Scientist: Which surface of the target does this antibody Fv cover? The target is a UPF0033 domain-containing protein from Sulfolobaceae.

Target sequence: MKIVVDLIGLCCSVPQMIVYSKLKKMKDTDLLEIIVEKNSSQDRDVINVIQHFNVYVETEFLDDKVIYRVRKMT

Starting antibody: VH: QVQLVESGGGVVQPGRSLRLSCAASGFTFSSYRMHWVRQTTGKGLEWVAIISFKGSRKYYADSVKGRLTISRDNSKNTLYLQMNSLRVEDTALYYCARDDPNAPGSTTPFDIWGQGTMVTVSS VL: DIQMTQSPSTLSASVGDRVTITCRASQSITNLLAWYQQKPGKAPNLLIYKASNLQSGVPSRFSGSGSGTEFTLTISSLQPDDFATYYCQQHLGLATFGQGTRVEIK

Predicted structure:
Amino acid sequence: MKIVVDLIGLCCSVPQMIVYSKLKKMKDTDLLEIIVEKNSSQDRDVINVIQHFNVYVETEFLDDKVIYRVRKMT
Amino acid sequence: QVQLVESGGGVVQPGRSLRLSCAASGFTFSSYRMHWVRQTTGKGLEWVAIISFKGSRKYYADSVKGRLTISRDNSKNTLYLQMNSLRVEDTALYYCARDDPNAPGSTTPFDIWGQGTMVTVSS
Amino acid sequence: DIQMTQSPSTLSASVGDRVTITCRASQSITNLLAWYQQKPGKAPNLLIYKASNLQSGVPSRFSGSGSGTEFTLTISSLQPDDFATYYCQQHLGLATFGQGTRVEIK
Repeated sequence: MKIVVDLIGLCCSVPQMIVYSKLKKMKDTDLLEIIVEKNSSQDRDVINVIQHFNVYVETEFLDDKVIYRVRKMT
Repeated sequence: QVQLVESGGGVVQPGRSLRLSCAASGFTFSSYRMHWVRQTTGKGLEWVAIISFKGSRKYYADSVKGRLTISRDNSKNTLYLQMNSLRVEDTALYYCARDDPNAPGSTTPFDIWGQGTMVTVSS
Repeated sequence: DIQMTQSPSTLSASVGDRVTITCRASQSITNLLAWYQQKPGKAPNLLIYKASNLQSGVPSRFSGSGSGTEFTLTISSLQPDDFATYYCQQHLGLATFGQGTRVEIK
């Protein structure tokens, strides 16, 4: 199932807590699409969370945002 | 000692197939994601494919999708690359590589490499 | 795609010199950058991961720094064993490598 997580405009610890929760609940066939503000602390914090999970990540860079497309590697 | 040894390279004509093998020893093979990486003098190092611990998940560089297939046999500690519809631009030295399961992002650093097996695709 | 650009392409140096190699990413990769050393006829050897973490067994004269888009590998005092080609690799997404920097004897 495709799950879209739009984090644009969220601040502080909220983005990483949402991403952690989504990754923890992620099923083997899910595609998790994470949208962040480009070149932001949100971007850095989300990447740090993703790295704790056994996943495959593709990136799409837009003018003002980045889309991380995350799939399980189990 | 930890070791990866590639084999199966050779000289083939465009459109033909090859199967590369990578024999692993000295570590628990089934606990590691594995990769193929290739190298040419013109393009340098290029990541090719990744396979999950159990072999159920596989992802490829766009340049090889639909033509190359990564697989593994954990009972034989062996990684494979099936190469179909070979093109001249697939000419390269092909390495198998191990990543670190404790840093599981999309791709991790490759801490162990084999010596490589040469694939030459020419008319 | 995250493109990695190294400079210089070739560097001439003497034993004992301080050597600095630069790697730039086309997009921010945070600190997810690795450095490799490769000698002729050999596979690449991992030196540094996550920009500044020295791989086990790598001499302390090697160090790495940087974050975001700009990264450096430094060899504080070049040794004869250090004449080789060096590659950076981002490990945020689909692995991409710099084109390499060849370190030669002056």

Colleague: The heavy chain covers the target's strand around Y56 and its tail, M73 and T74. The light chain reaches across to the target helix bearing I47 and Q51. Numbering is sequential along each chain, without an antibody scheme. All structures and outcomes here are computed, not measured.

Scientist: In the first round, does heavy Y59K/light L92K make the antibody stickier?

Colleague: No, it is predicted to be far less sticky. Heavy Y59 lies against target Y56, R71 and M73, and light L92 against target I47 and Y68. The variant has no reliable pose, but charged lysines plausibly suit these largely hydrophobic patches poorly.

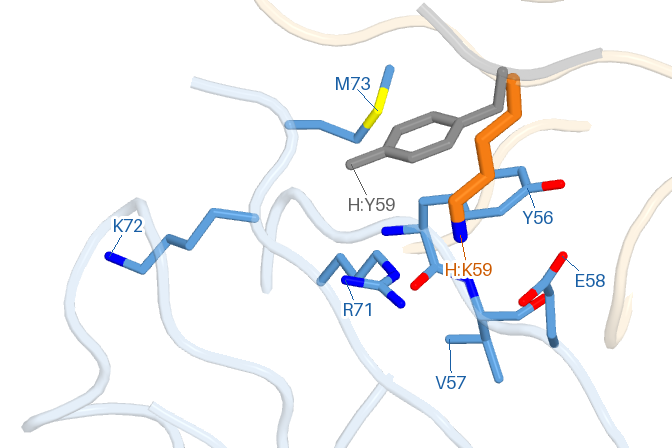
Heavy Y59K is laid onto the earlier pose, with the old side chain gray, the new one orange and target residues including Y56, R71 and M73 blue. Throughout, dashed lines are the polar contacts of just the one model drawn; only those that persist from model to model count as bonds in the text.

Scientist: Would ordering heavy S56I/S106H give me a better binder?

Colleague: No, a worse one is expected. Heavy H106 touches more of the target strand, but heavy I56 loses serine's hydrogen bond to the target T74 backbone, and light T30 leaves target R44. Either mutation could be responsible.

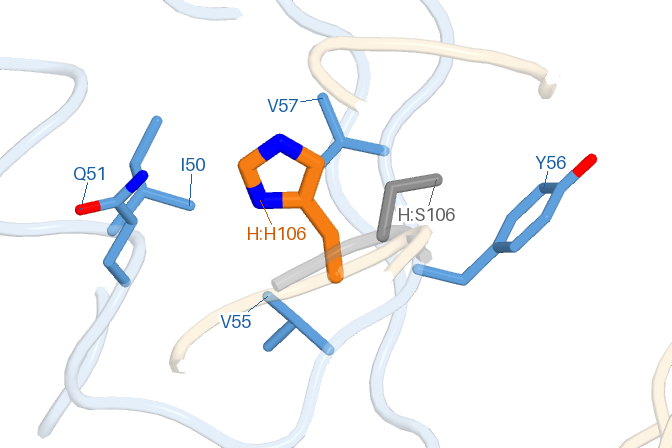
Heavy S106H is shown beside target V55, Y56 and V57.

Scientist: Does binding get worse or better with heavy S56D/S106T?

Colleague: Worse, by prediction. Heavy T106 keeps the contact with target V57, while heavy D56 only grazes target T74. That hydrogen bond and the target R44 contact disappear again, suggesting a shared cause.

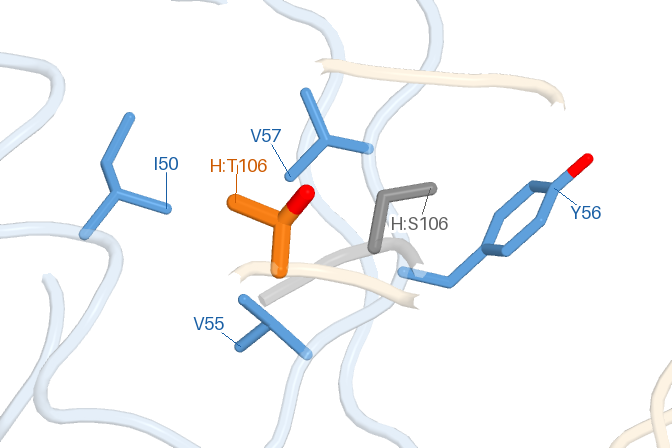
Heavy S106T is shown with target I50, V55, Y56 and V57.

Scientist: Which describes heavy R57F/Y59F: a stronger binder than the best design so far, or a weaker one?

Colleague: A much weaker one, as modelled, with no dependable pose. Heavy R57 and Y59 hydrogen-bond to the target backbone at D28 and K72, respectively. Phenylalanine side chains can make neither bond, which may explain the loss.

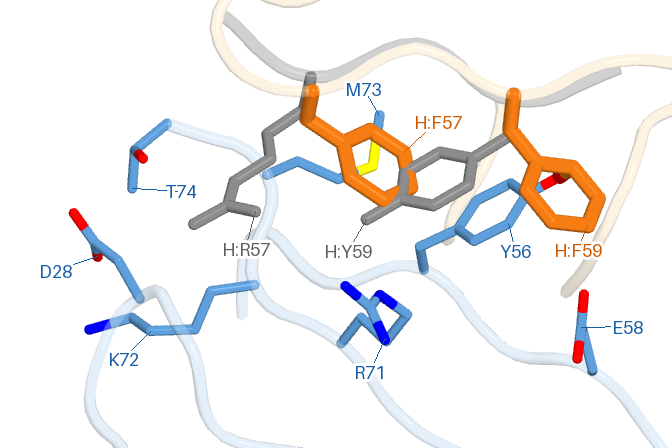
Heavy R57F/Y59F is shown with target D28, Y56, K72 and M73.

Scientist: Weaker or stronger: heavy S106P/light L32N?

Colleague: Far weaker, the prediction says. The original residues touch target V57 and Q51, respectively. Proline might distort the heavy CDR3 loop, but the variant's placement is too uncertain to tell.

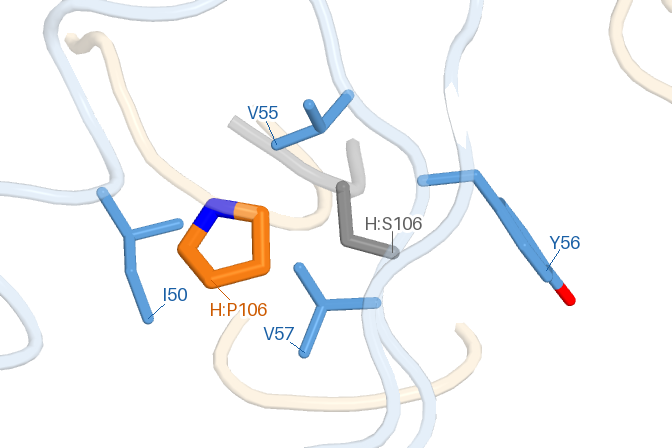
Heavy S106P is shown near target V55, Y56 and V57.

Scientist: After light L92V/G93I, how well does the antibody bind?

Colleague: Much less well, by prediction. Light I93 gains contacts along target V57 to T59, and light V92 trades target Y68 for a backbone hydrogen bond to target Q51. However, heavy R33 loses target V55 and M73, and light Q27 loses target K38. The added bulk may shift the whole antibody.

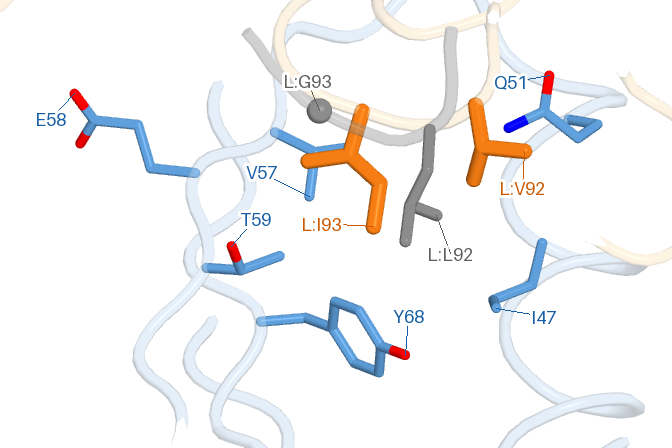
Light L92V/G93I is shown with target I47, Q51, V57, T59 and Y68.

Scientist: Does heavy S52G/Y59I make it stickier?

Colleague: Yes, it is predicted to be stickier, and both mutations carry forward. Heavy I59 keeps target Y56 and M73 but gives up R71 and K72. Heavy G52 makes less contact than serine, yet heavy K54 and G55 gain backbone hydrogen bonds with target T74. Smaller side chains may let this loop settle against the tail.

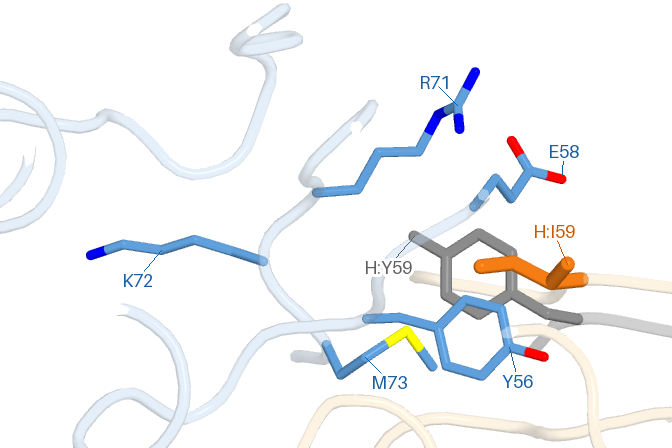
Heavy Y59I is shown with target Y56, R71, K72 and M73.

Scientist: Would adding heavy R33V/G55L give me a better binder than I now have?

Colleague: No, a far worse one is expected, with no trustworthy pose. Valine cannot replace heavy R33's hydrogen bond to the target V55 backbone, and leucine may disturb the turn where heavy G55 meets target T74.

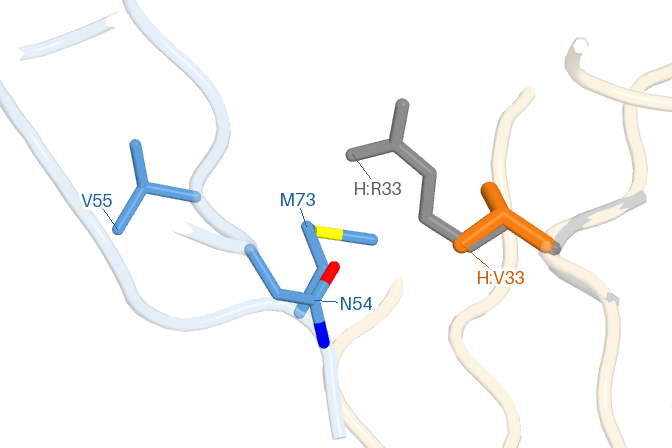
Heavy R33V is laid onto the earlier pose beside target N54, V55 and M73.

Scientist: Is binding worse or better with heavy I50L/light L94F?

Colleague: Much worse, as computed. Heavy L50 still meets target Y56 and M73. Light F94 keeps target Y56 but loses E58, and light Q27 loses its bond to target K38. These modest changes don't fully explain so large a drop.

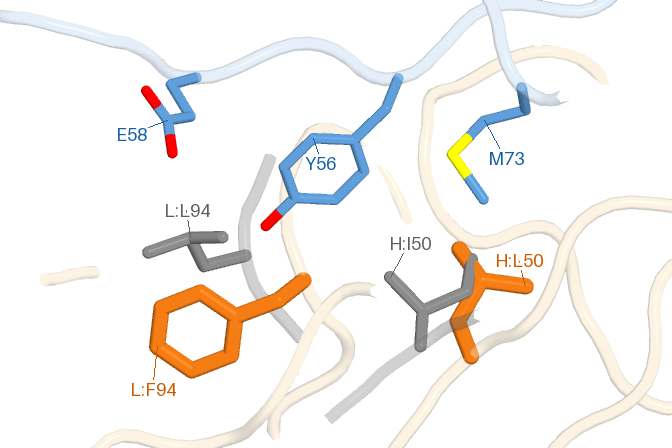
Heavy I50L/light L94F is shown with target Y56, E58 and M73.

Scientist: Is light L94T a stronger binder than the best design so far, or a weaker one?

Colleague: A stronger one, by prediction, so it stays. Leucine rests against target Y56 and E58, whereas threonine hydrogen-bonds to that tyrosine. This lone mutation suggests that the site rewards a polar partner.

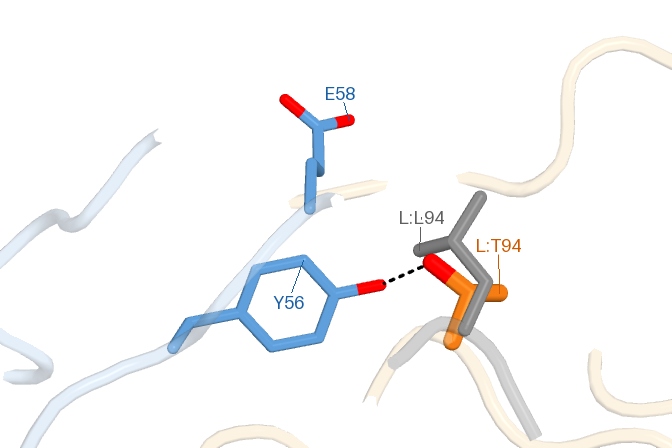
Light L94T is shown beside target Y56 and E58.

Scientist: Weaker or stronger: heavy S106N?

Colleague: Weaker, as modelled. Asparagine keeps serine's contacts and adds a hydrogen bond to the target V57 backbone, while heavy F53 gains target M73. Heavy W47 loses target Y56, but the contacts don't clearly account for the decline.

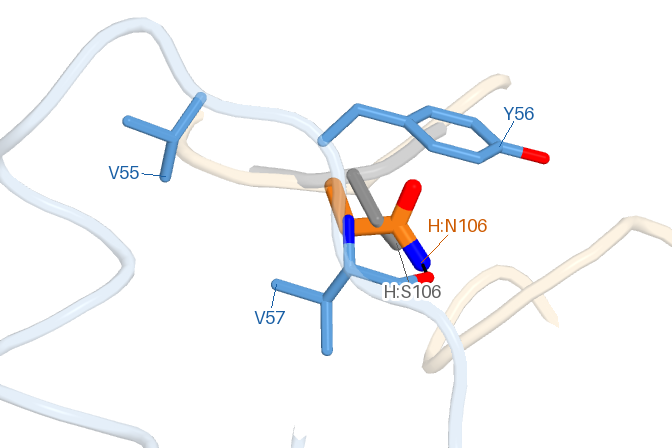
Heavy S106N is shown with target V55, Y56 and V57.

Scientist: After heavy G52S/light T94L, how well does it bind?

Colleague: Far less well, the prediction says. Heavy S52 regains target M73, but heavy K54's packing and G55's bond with target T74 disappear. Light L94 cannot hydrogen-bond to target Y56. Both reversions probably contribute.

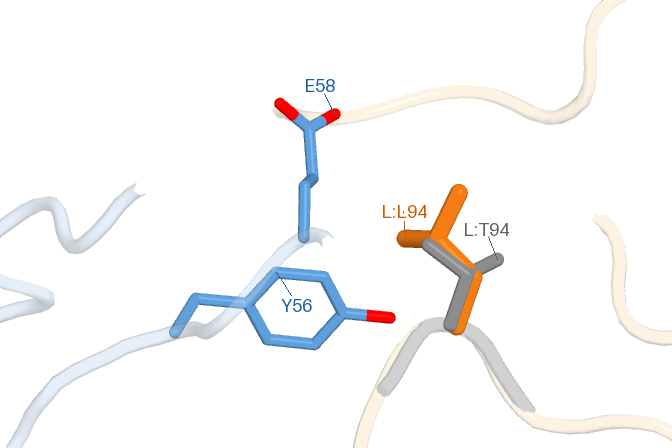
Light T94L is shown beside target Y56 and E58.

Scientist: Does heavy G52Y/I59V make it stickier?

Colleague: No, it is computed to be much less sticky, and its pose is uncertain. Tyrosine may crowd the target's tail where glycine leaves room, while the shorter valine may reach target Y56 and M73 less well.

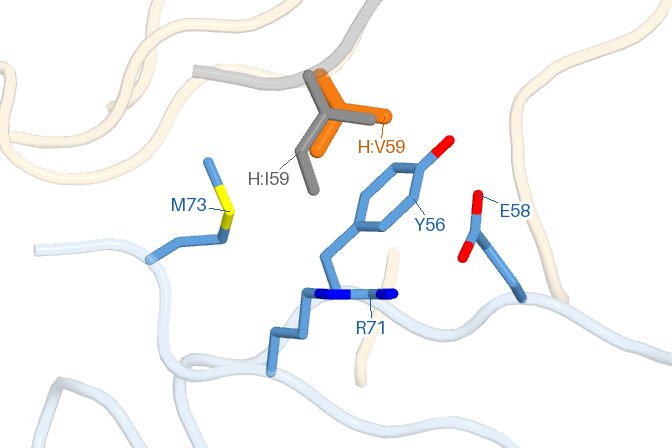
Heavy I59V is laid onto the earlier pose near target Y56, E58 and M73.

Scientist: Would ordering heavy R33W/light T94R give me a better binder?

Colleague: Yes, a better one is predicted, and both mutations are kept. Heavy W33 gives up arginine's hydrogen bonds to target N54 and V55, but spreads over target N54, V55, Y56 and M73, bonding to the M73 backbone. Light R94 exchanges the target Y56 hydrogen bond for a salt bridge with target E58. Broad aromatic packing and charge pairing could each help.

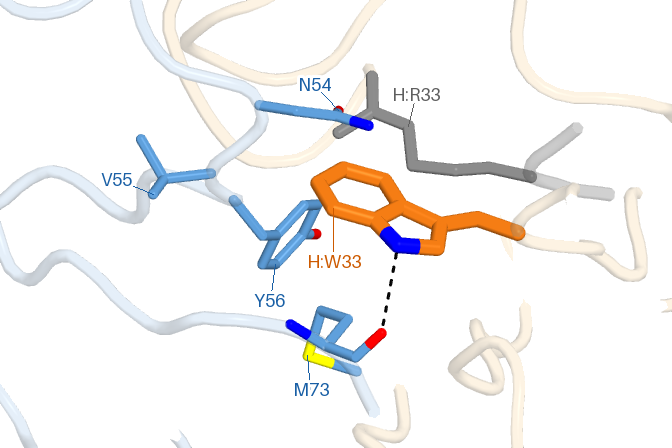
Heavy R33W is shown with target N54, V55, Y56 and M73.

Scientist: Does binding get worse or better with heavy I59Y/light R94G?

Colleague: Far worse, by prediction, with no credible pose. Glycine cannot form the salt bridge to target E58. Tyrosine fits the starting antibody, but may no longer fit where heavy I59 meets target Y56, E58 and M73.

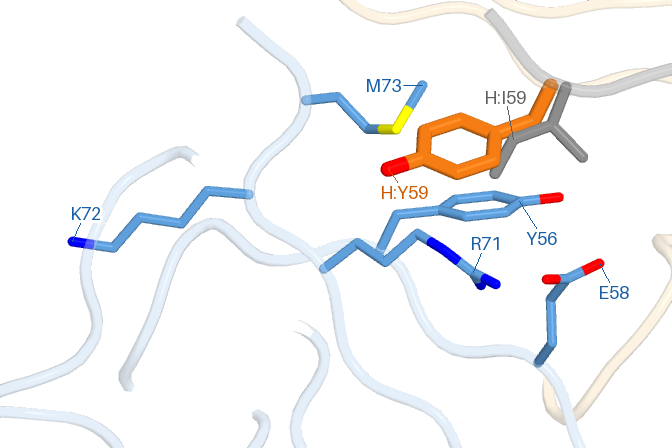
Heavy I59Y is laid onto the earlier pose beside target Y56, E58 and M73.

Scientist: Which design is best overall?

Colleague: The one with heavy R33W/S52G/Y59I and light L94R. It is predicted to bind far better than the start, with a confidently modelled interface.

Final antibody: VH: QVQLVESGGGVVQPGRSLRLSCAASGFTFSSYWMHWVRQTTGKGLEWVAIIGFKGSRKIYADSVKGRLTISRDNSKNTLYLQMNSLRVEDTALYYCARDDPNAPGSTTPFDIWGQGTMVTVSS VL: DIQMTQSPSTLSASVGDRVTITCRASQSITNLLAWYQQKPGKAPNLLIYKASNLQSGVPSRFSGSGSGTEFTLTISSLQPDDFATYYCQQHLGRATFGQGTRVEIK

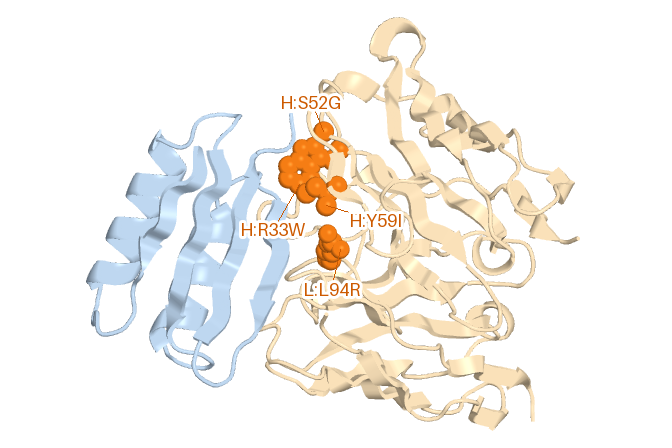
The final complex shows the target in pale blue and the antibody in pale orange, with mutated side chains as orange spheres.

Scientist: What does this target want from a binder?

Colleague: The predictions favor hydrophobic packing around target Y56 and M73, supplied by heavy W33, I50 and I59. Along the target's tail they favor a tiny heavy G52, with heavy S56 and R57 providing hydrogen bonds. Light position 94 does best with a polar partner: threonine for target Y56 or, alongside heavy W33, arginine for target E58. Light L92 covers target I47 and Y68, and heavy S106 stays small beside target V57.

They disfavor asparagine at heavy 106, despite its extra hydrogen bond. Paired mutations also warn, less certainly, against bulk at heavy 52, heavy 55 or light 93, lysines in the hydrophobic patches, and replacing heavy S56 or R57.